Edits to an antibody Fv against a Bacillales DUF2642 protein

The target was a DUF2642 domain-containing protein from Bacillales, possibly one domain of a longer chain. Its site lay across several strands and the adjoining loops.

Target sequence: MTQMGRVSNPYLYETLKMMIGQMIVVQTKKNIQQGHLTSILPDHIVIEINRTPFFIRMEEIVWVTLAIT

Starting Fv: VH: QVQLQQSGPGLVKPSQTLSLTCGISGDPSILKQGPWNWLRQSPSRGLEWLGRTHYRSRWLNDYAVSMKSRITINPDTSRNQFSLQLNSVTPEDTAVYYCARWQEIYYDGREGIEYVWGRGTLVTVSS VL: QSVLTQPPSASGTPGQRVTISCSGSSSETAVAAWNWYQQVPGKPPKLLIYYNNKRHSGVSDRFSGSKSGTSASLAISGLQSEDEADYYCEALLVFQLELVFGGGTKLTVL

The two are predicted to dock like this:
């Protein structure tokens, strides 16, 4: 049984799952951050920038792209 | 690649403060680029991360939970260095102490890590 | 007691594949990506693997890293005598903002 049955943004969540382990660029409502996507939960993602974790709420994400490719 | 030069006394008496300094070669602005770490290694405790200082709009420090009550790490931009103070030392603080830089690099579609360690300073805590 | 647990020793013969494990010791500890280090006597640790499975520049492709659940593994294929060293895992404790190392594994090449 998965915990994803009530994901607030299921399309973004599924897309981000394919990016785990990659360096990504995330535009939030306030700023742009670049780091390694290390964790995804239904309500937030975690990126690491120089071994510092940043917890970014799904609802604060405007767009995401891969930084390397 | 930056070079790190450690300095400080090799012998400290119990209950005193251990003070070490890590000098950074190159451009003075580099101290504000990425985290600057202190670590130590001893036979009894192995390899331990002690803490770091890093600049994110202001100077921020992160310390190992076990060390928070005794540790201070200070950047010094005017001397292009950062320091470690460890208060109230005991013989269990005897170790080789290292400073180290971890900087993630992205260029030309590629990523890399600049991970540089100082040579180490043996500090013995003994009466 | 170490937050990250490694076997204290491992061994193999030249040409073999050896795996060194690392696991978190507390169910309340959230860990993020794993790094691996090699250390020969008298020198500081050398970065081998960062962010679970990425090889650092200049590291042989005989070294690989992987993550499974709350555990990580370093694999060394085609074992060589110069691989005899101490190996450390490292992880970020995300809620403590703390980097922690395993106790180290002494690898012996027989």
């Amino acid at each position: 049984m998965t915990q994803m049955g009530r994901v607030s943004n299921p399309y973004l969540y599924e897309t981000l799952k394919m990016m785990i382990g990659q360096m990504i660029v995330v535009q939030t409502k306030k700023n742009i951050q670049q780091g390694h996507l290390t964790s995804i939960l239904p309500d937030h993602i975690v990126i690491e920038i120089n071994r510092t974790p940043f917890f970014i709420r799904m609802e604060e994400i405007v767009w995401v792209t891969l930084a390397i490719t | 690649q930056v070079q790190l030069q450690q300095s400080g006394p090799g012998l400290v008496k119990p209950s005193q403060t251990l003070s070490l300094t890590c000098g950074i070669s190159g451009d003075p602005s580099i101290l504000k680029q990425g985290p600057w770490n202190w670590l130590r290694q001893s036979p009894s405790r192995g390899l331990e991360w002690l803490g770091r200082t890093h600049y994110r709009s202001r100077w921020l420090n992160d310390y190992a939970v076990s060390m928070k009550s005794r540790i201070t790490i200070n950047p010094d931009t005017s001397r292009n260095q950062f320091s470690l103070q460890l208060n109230s030392v005991t013989p269990e603080d005897t170790a080789v102490y290292y400073c180290a830089r971890w900087q993630e690099i992205y260029y030309d579609g590629r990523e890399g890590i600049e991970y540089v360690w100082g040579r180490g300073t043996l500090v013995t805590v003994s009466s | 007691q170490s937050v990250l647990t490694q076997p204290p020793s491992a061994s193999g013969t030249p040409g073999q594949r050896v795996t060194i494990s690392c696991s978190g010791s507390s169910s309340e500890t959230a860990v993020a990506a794993w790094n691996w280090y090699q250390q020969v006597p008298g020198k500081p640790p050398k970065l081998l693997i960062y962010y679970n499975n990425k090889r650092h520049s200049g590291v042989s492709d005989r070294f690989s890293g992987s993550k499974s659940g709350t555990s990580a593994s370093l694999a060394i294929s085609g074992l060589q005598s110069e691989d005899e060293a101490d190996y450390y895992c490292e992880a970020l404790l995300v809620f403590q903002l703390e980097l922690v190392f395993g106790g180290g594994t002494k690898l012996t090449v027989l």

Binder residues carry the prefix H: (heavy) or L: (light), and unprefixed residues belong to the target. Numbering is sequential along each chain rather than by an antibody scheme. All structures and effects of sequence changes were inferred by computation, not measured.

In the starting model, the heavy chain met the Asn50–Arg51 loop and reached Met23 and Ala67, while the light chain covered His36, Glu48, Arg51, Pro53 and Phe55. Each step was made on, and compared with, the best design so far, called the incumbent.

Step 1. The H:Tyr106→Trp/L:Leu92→Glu form was predicted to grip the target less tightly, and was dropped. H:Tyr106 in CDR-H3 had rested against Met23 and Ala67, and L:Leu92 in CDR-L3 against Glu48, Arg51 and Pro53. The variant could not be placed reliably. Either a bulkier ring or a new carboxylate beside Glu48 could have been responsible.

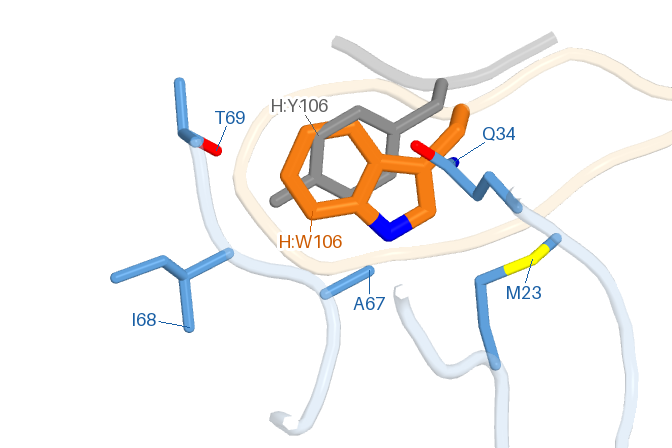
H:Tyr106→Trp near Met23, Ala67 and Ile68, with the old side chain gray, the new one orange and target residues blue. Only one of the repeated predictions is pictured each time, with dashes for its possible hydrogen bonds; the description keeps to bonds found in a majority of the models.

Step 2. H:Tyr106→Ile/H:Ile113→Val was predicted to make the binder more potent, and this variant became the incumbent. H:Ile106 kept the contact with Met23 but not Ala67, and a hydrogen bond from L:Lys54 to His36 disappeared. H:113, also in CDR-H3, made no lasting target contact with either residue. A compact aliphatic group may suit this nonpolar patch, but the edits were not tested separately.

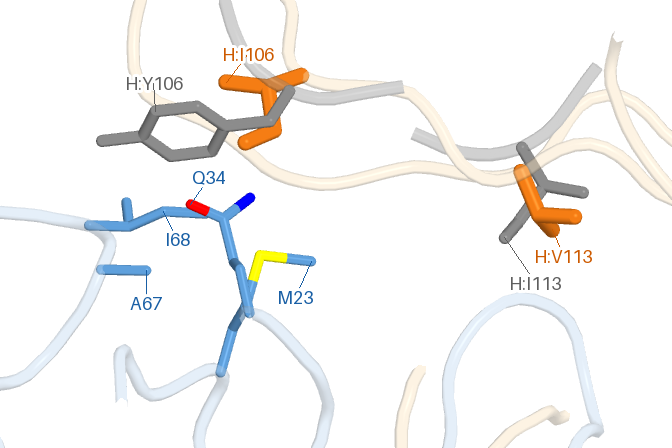
H:Tyr106→Ile/H:Ile113→Val, shown with Met23, Gln34, Ala67 and Ile68.

Step 3. In the calculations, L:Phe95→Tyr appeared to boost binding, and it was kept. Both rings lay against Phe55 from CDR-L3. The added hydroxyl might suit a partly exposed position, but no new contact explained the gain.

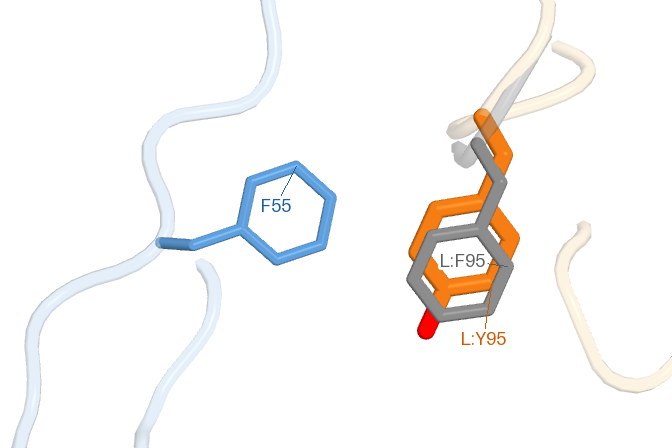
L:Phe95→Tyr beside Phe55.

Step 4. H:Glu104→Leu/L:Leu92→Phe made predicted binding far weaker and was rejected. H:Glu104 in CDR-H3 had packed against Asn50 and shared hydrogen bonds with it, including one to the target backbone, while L:Leu92 had touched Glu48 and Pro53. No dependable complex emerged. Leucine's side chain cannot hydrogen-bond, and phenylalanine may have crowded its neighbors, so either edit was suspect.

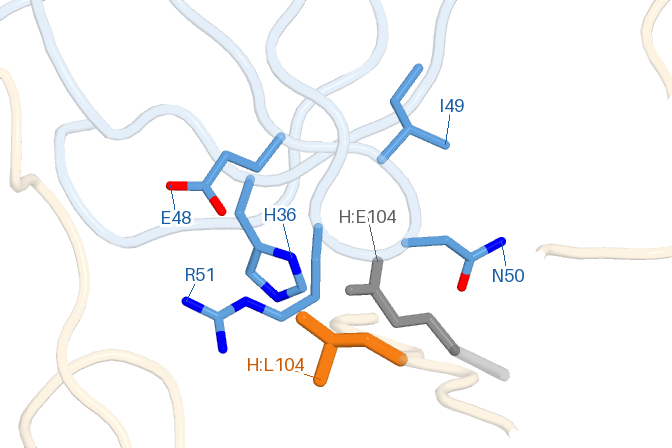
H:Glu104→Leu, overlaid on the incumbent's pose near Glu48, Ile49, Asn50 and Arg51.

Step 5. The H:Trp102→Tyr form was modelled as gripping more tightly and became the incumbent. The smaller CDR-H3 ring still lay against Asn50 and Arg51. H:Arg52 gained packing with Thr52 and H:Glu104 with Met23, although H:Glu104 also approached the like-charged Glu48. Reduced bulk may have let the surrounding loops settle closer.

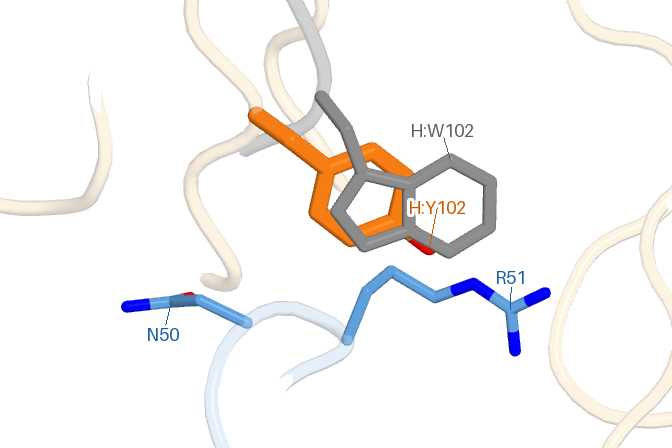
H:Trp102→Tyr beside Asn50 and Arg51.

Step 6. L:Tyr51→Leu was expected to render the binder far less potent, and was discarded. This CDR-L2 tyrosine had covered Gly21, His36 and Glu48 and hydrogen-bonded to Thr38 and the Leu37 backbone. Leucine retained only the His36 contact, and CDR-H3 lost contacts with Met23, Ile68 and His36. The broad ring and its hydroxyl probably helped seat both chains.

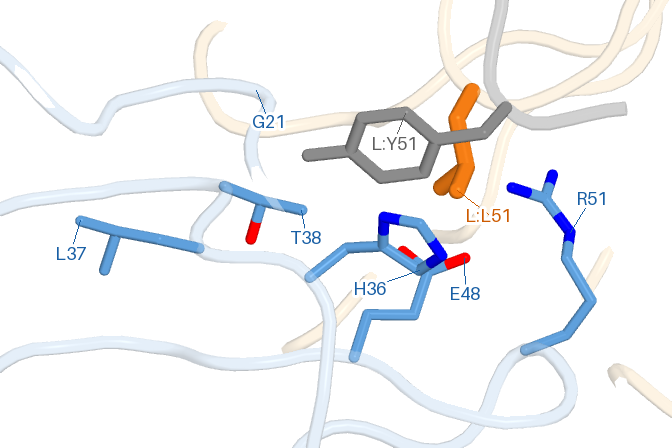
L:Tyr51→Leu among Gly21, His36, Leu37, Thr38 and Glu48.

Step 7. H:Arg110→Asn appeared neutral in the prediction, so the incumbent stood. Both side chains merely grazed Ile68 from CDR-H3, suggesting that length and charge mattered little there. The intermittent L:Lys54 bond to His36 was lost without evident cost.

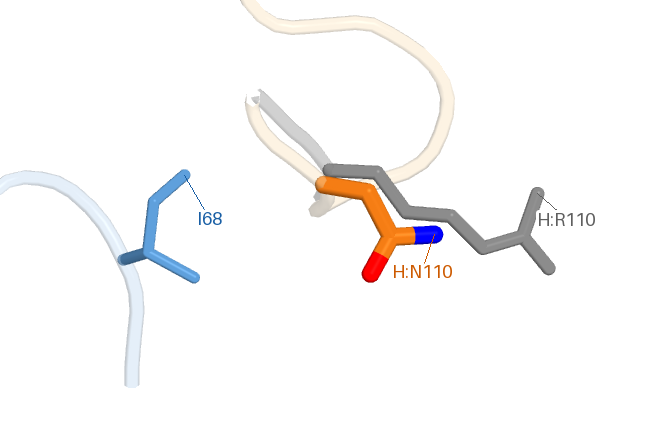
H:Arg110→Asn near Ile68.

Step 8. H:Arg52→Ser made computed binding much weaker and was rejected. From CDR-H2, the arginine had hydrogen-bonded to the Arg51 backbone and to Thr52, against which it also packed. The variant's binding position was uncertain. Serine was probably too short to reach either partner.

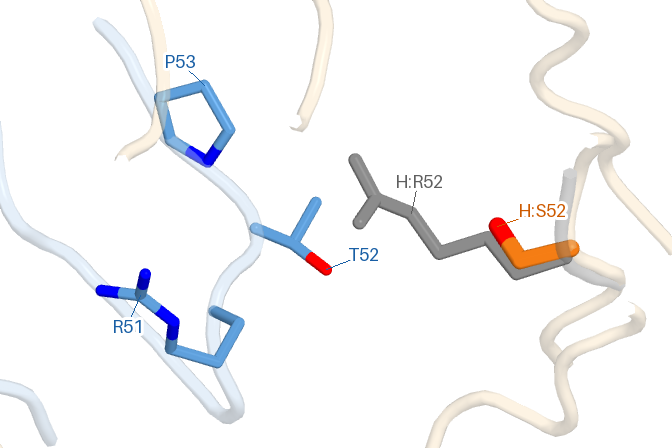
H:Arg52→Ser, overlaid on the incumbent's pose near Arg51, Thr52 and Pro53.

Step 9. The H:Arg56→Pro/L:Ala33→Ser form was predicted to hold the target more tightly, and both edits were carried forward. Proline preserved the CDR-H2 contact with Phe54. In CDR-L1, serine kept alanine's backbone hydrogen bond to Arg51 and added side-chain bonds to Glu48 and Arg51, while H:Gln103 gained one to Asn50. A small hydroxyl, able to both donate and accept, plausibly suited this charged pair, although its contribution was not isolated.

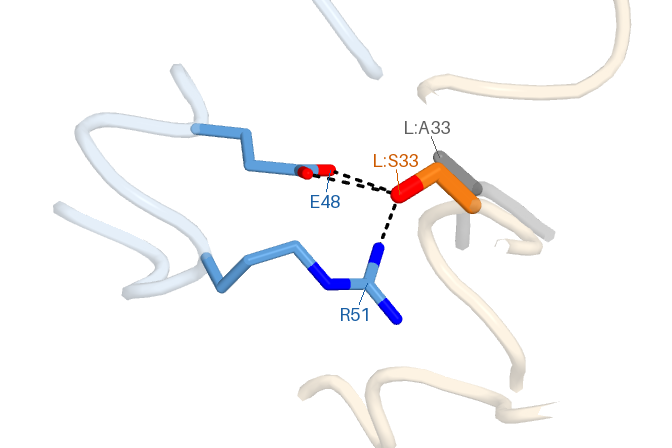
L:Ala33→Ser beside Glu48 and Arg51.

Step 10. H:Gly34→Asp/L:Tyr50→His left expected potency about equal and was not adopted. H:34 in CDR-H1 only brushed Asn50 before and after, and framework position L:50 lost its marginal touch on His36. H:Glu111 gained packing with Ile68, while hydrogen bonds from H:Gln103 to Asn50 and from L:Tyr51 to Leu37 lapsed. Both edited positions seemed peripheral.

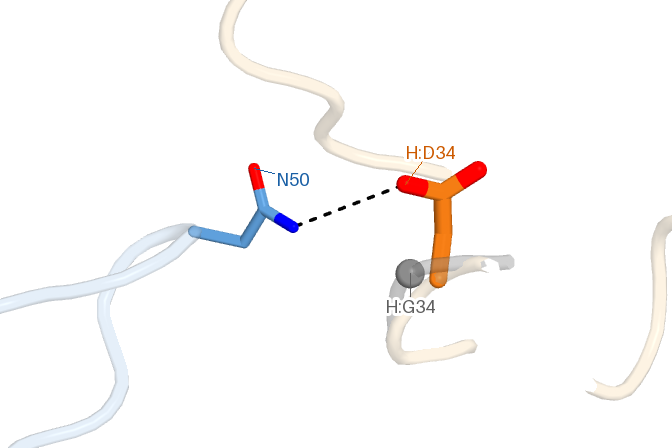
H:Gly34→Asp near Asn50.

Step 11. L:Ala32→Gly appeared to have little effect on modelled binding, and alanine stayed. This CDR-L1 residue had been in faint contact with Thr38 and Glu48, and glycine skimmed only Glu48. The neighboring backbone gained hydrogen bonds to Ser39 and Glu48, while heavy-chain contacts shifted around Thr52 and were lost at Phe54 and Asn50. These changes may have offset one another.

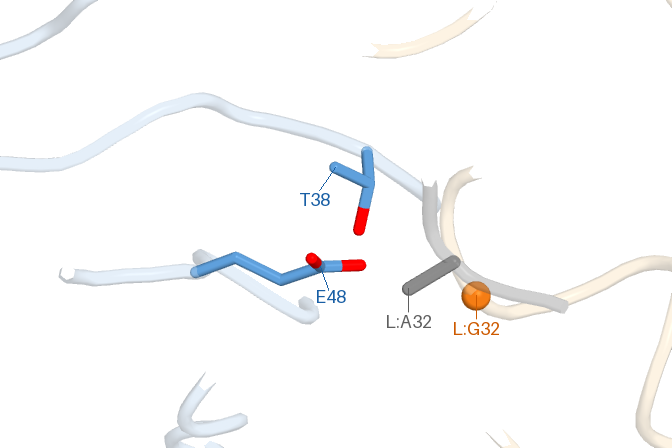
L:Ala32→Gly near Thr38 and Glu48.

Step 12. H:Gln103→Lys/L:Leu97→Asn made predicted binding essentially no different, and the incumbent remained. Lysine in CDR-H3 gave up the hydrogen bond to Asn50, asparagine in CDR-L3 still lay against Pro53, and H:His54 gained contact with Thr52. Neither the H:Gln103 bond nor a nonpolar residue at L:97 seemed essential.

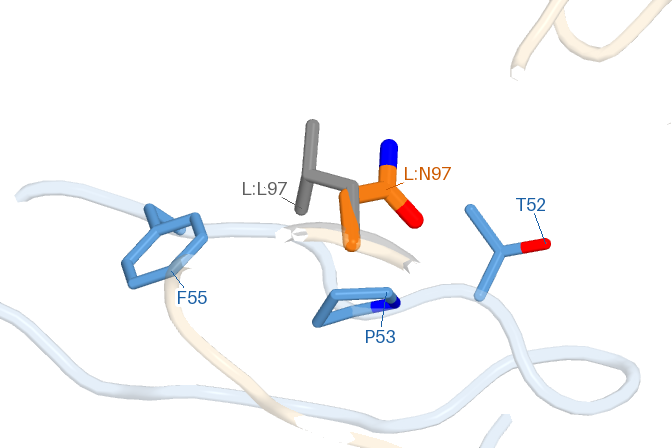
L:Leu97→Asn near Thr52, Pro53 and Phe55.

Step 13. The L:Glu90→Gln form was computed to grip far less tightly and was rejected. The CDR-L3 glutamate had formed a salt bridge with Arg51, and with glutamine no well-defined complex was obtained. Because the two side chains are nearly the same size, the loss pointed to the negative charge.

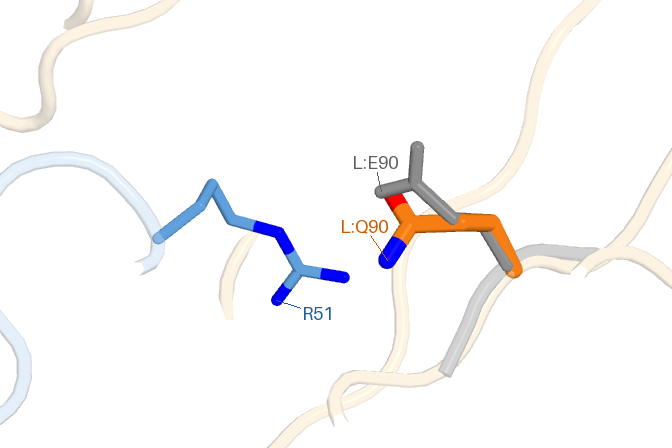
L:Glu90→Gln, overlaid on the incumbent's pose beside Arg51.

Step 14. L:Trp34→Glu was predicted to lower potency and was not kept. The CDR-L1 tryptophan had scarcely reached Arg51, and glutamate made no persistent target contact. L:Val94 gained packing with Pro53, and H:Gln103 lost its bond to Asn50. These small shifts did not explain the decline, and the large ring may instead have supported the loop itself.

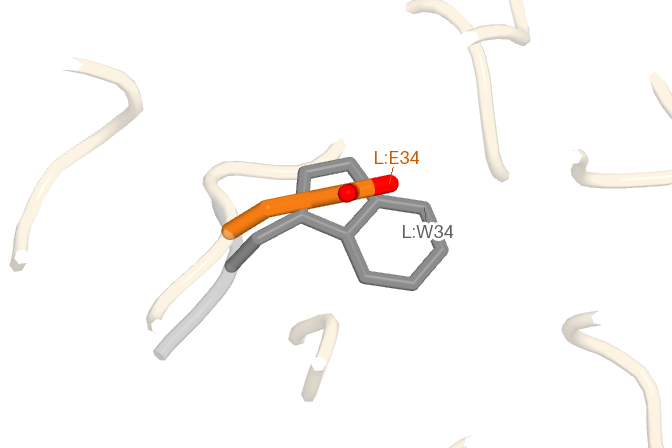
L:Trp34→Glu, with no target residue close enough to be drawn.

Step 15. H:Pro56→Ser appeared neutral for computed binding, so proline was retained. Serine met Phe54 as proline had, and no other contact changed. This CDR-H2 position evidently did not depend on proline's rigidity.

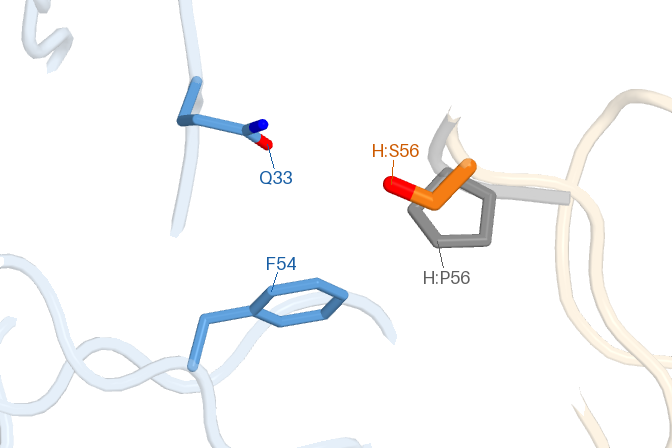
H:Pro56→Ser near Gln33 and Phe54.

Step 16. L:Glu90→Ile/L:Ala91→Ser made expected binding far weaker, and the pair was discarded. Isoleucine removed the charge that had paired with Arg51, which the adjacent L:Ala91 had only grazed. The variant had no reliable placement. Given step 13, the missing salt bridge was the likely cause, though serine may have contributed.

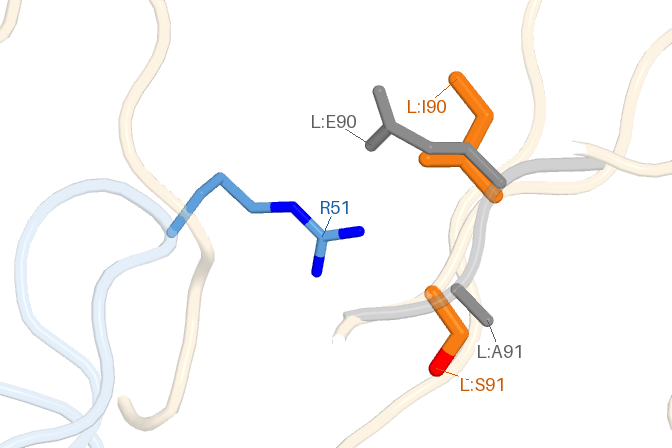
L:Glu90→Ile/L:Ala91→Ser, overlaid on the incumbent's pose beside Arg51.

Step 17. The H:Gln103→Lys/H:Glu111→Pro form was predicted to grip less tightly and was dropped. Lysine again lost the bond to Asn50. Proline in CDR-H3 gave up the hydrogen bond to His36 and only brushed Thr69. L:Lys54 gained contact with His36, but H:Ile106 left Met23 and Ile68, and H:Arg52 lost its bond to Thr52. As the lysine had been tolerated in step 12, proline was the likelier cause, perhaps by reshaping the loop.

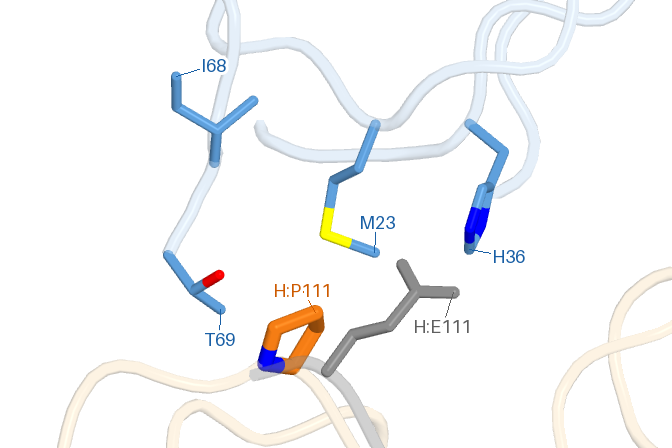
H:Glu111→Pro near Met23, His36, Ile68 and Thr69.

The best design was the one formed in step 9, carrying H:Arg56→Pro/H:Trp102→Tyr/H:Tyr106→Ile/H:Ile113→Val/L:Ala33→Ser/L:Phe95→Tyr. It was predicted to bind far better than the starting Fv, and its interface was modelled with confidence.

Final Fv: VH: QVQLQQSGPGLVKPSQTLSLTCGISGDPSILKQGPWNWLRQSPSRGLEWLGRTHYPSRWLNDYAVSMKSRITINPDTSRNQFSLQLNSVTPEDTAVYYCARYQEIIYDGREGVEYVWGRGTLVTVSS VL: QSVLTQPPSASGTPGQRVTISCSGSSSETAVASWNWYQQVPGKPPKLLIYYNNKRHSGVSDRFSGSKSGTSASLAISGLQSEDEADYYCEALLVYQLELVFGGGTKLTVL

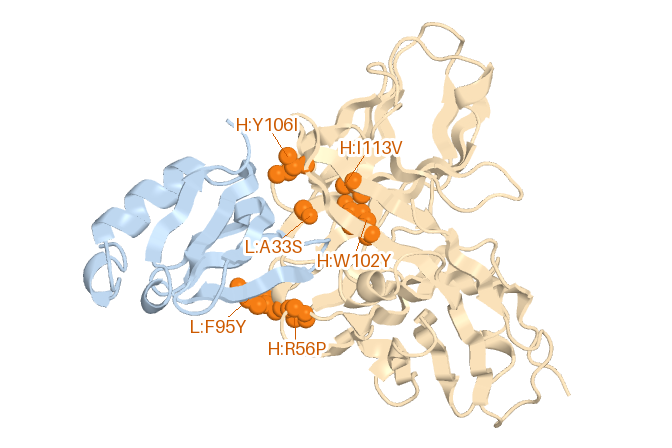
The final complex, with the target pale blue, the binder pale orange and side chains that differ from the start as orange spheres.

Overall, the predictions favored a binder that enclosed the Asn50–Arg51 loop. The clearest preferences were a negative charge at L:90 for Arg51, a long hydrogen-bond donor at H:52 for Thr52 and the Arg51 backbone, and tyrosine at L:51 to lie over His36 and bond to the adjoining strand. Tyrosine was also preferred to tryptophan at H:102, against the loop, and to phenylalanine at L:95, against Phe55.

Paired edits gave less certain support for a small hydroxyl at L:33 beside Glu48 and Arg51, a compact hydrophobe at H:106 by Met23, leucine at L:92, and glutamates at H:104 and H:111 for Asn50 and His36. Positions H:34, H:56, H:103, H:110, L:32, L:50 and L:97 tolerated change. The predictions disfavored neutralizing L:90, shortening H:52, and replacing the rings at L:51 or L:34, and more tentatively, adding charge or bulk at L:92 or a proline at H:111.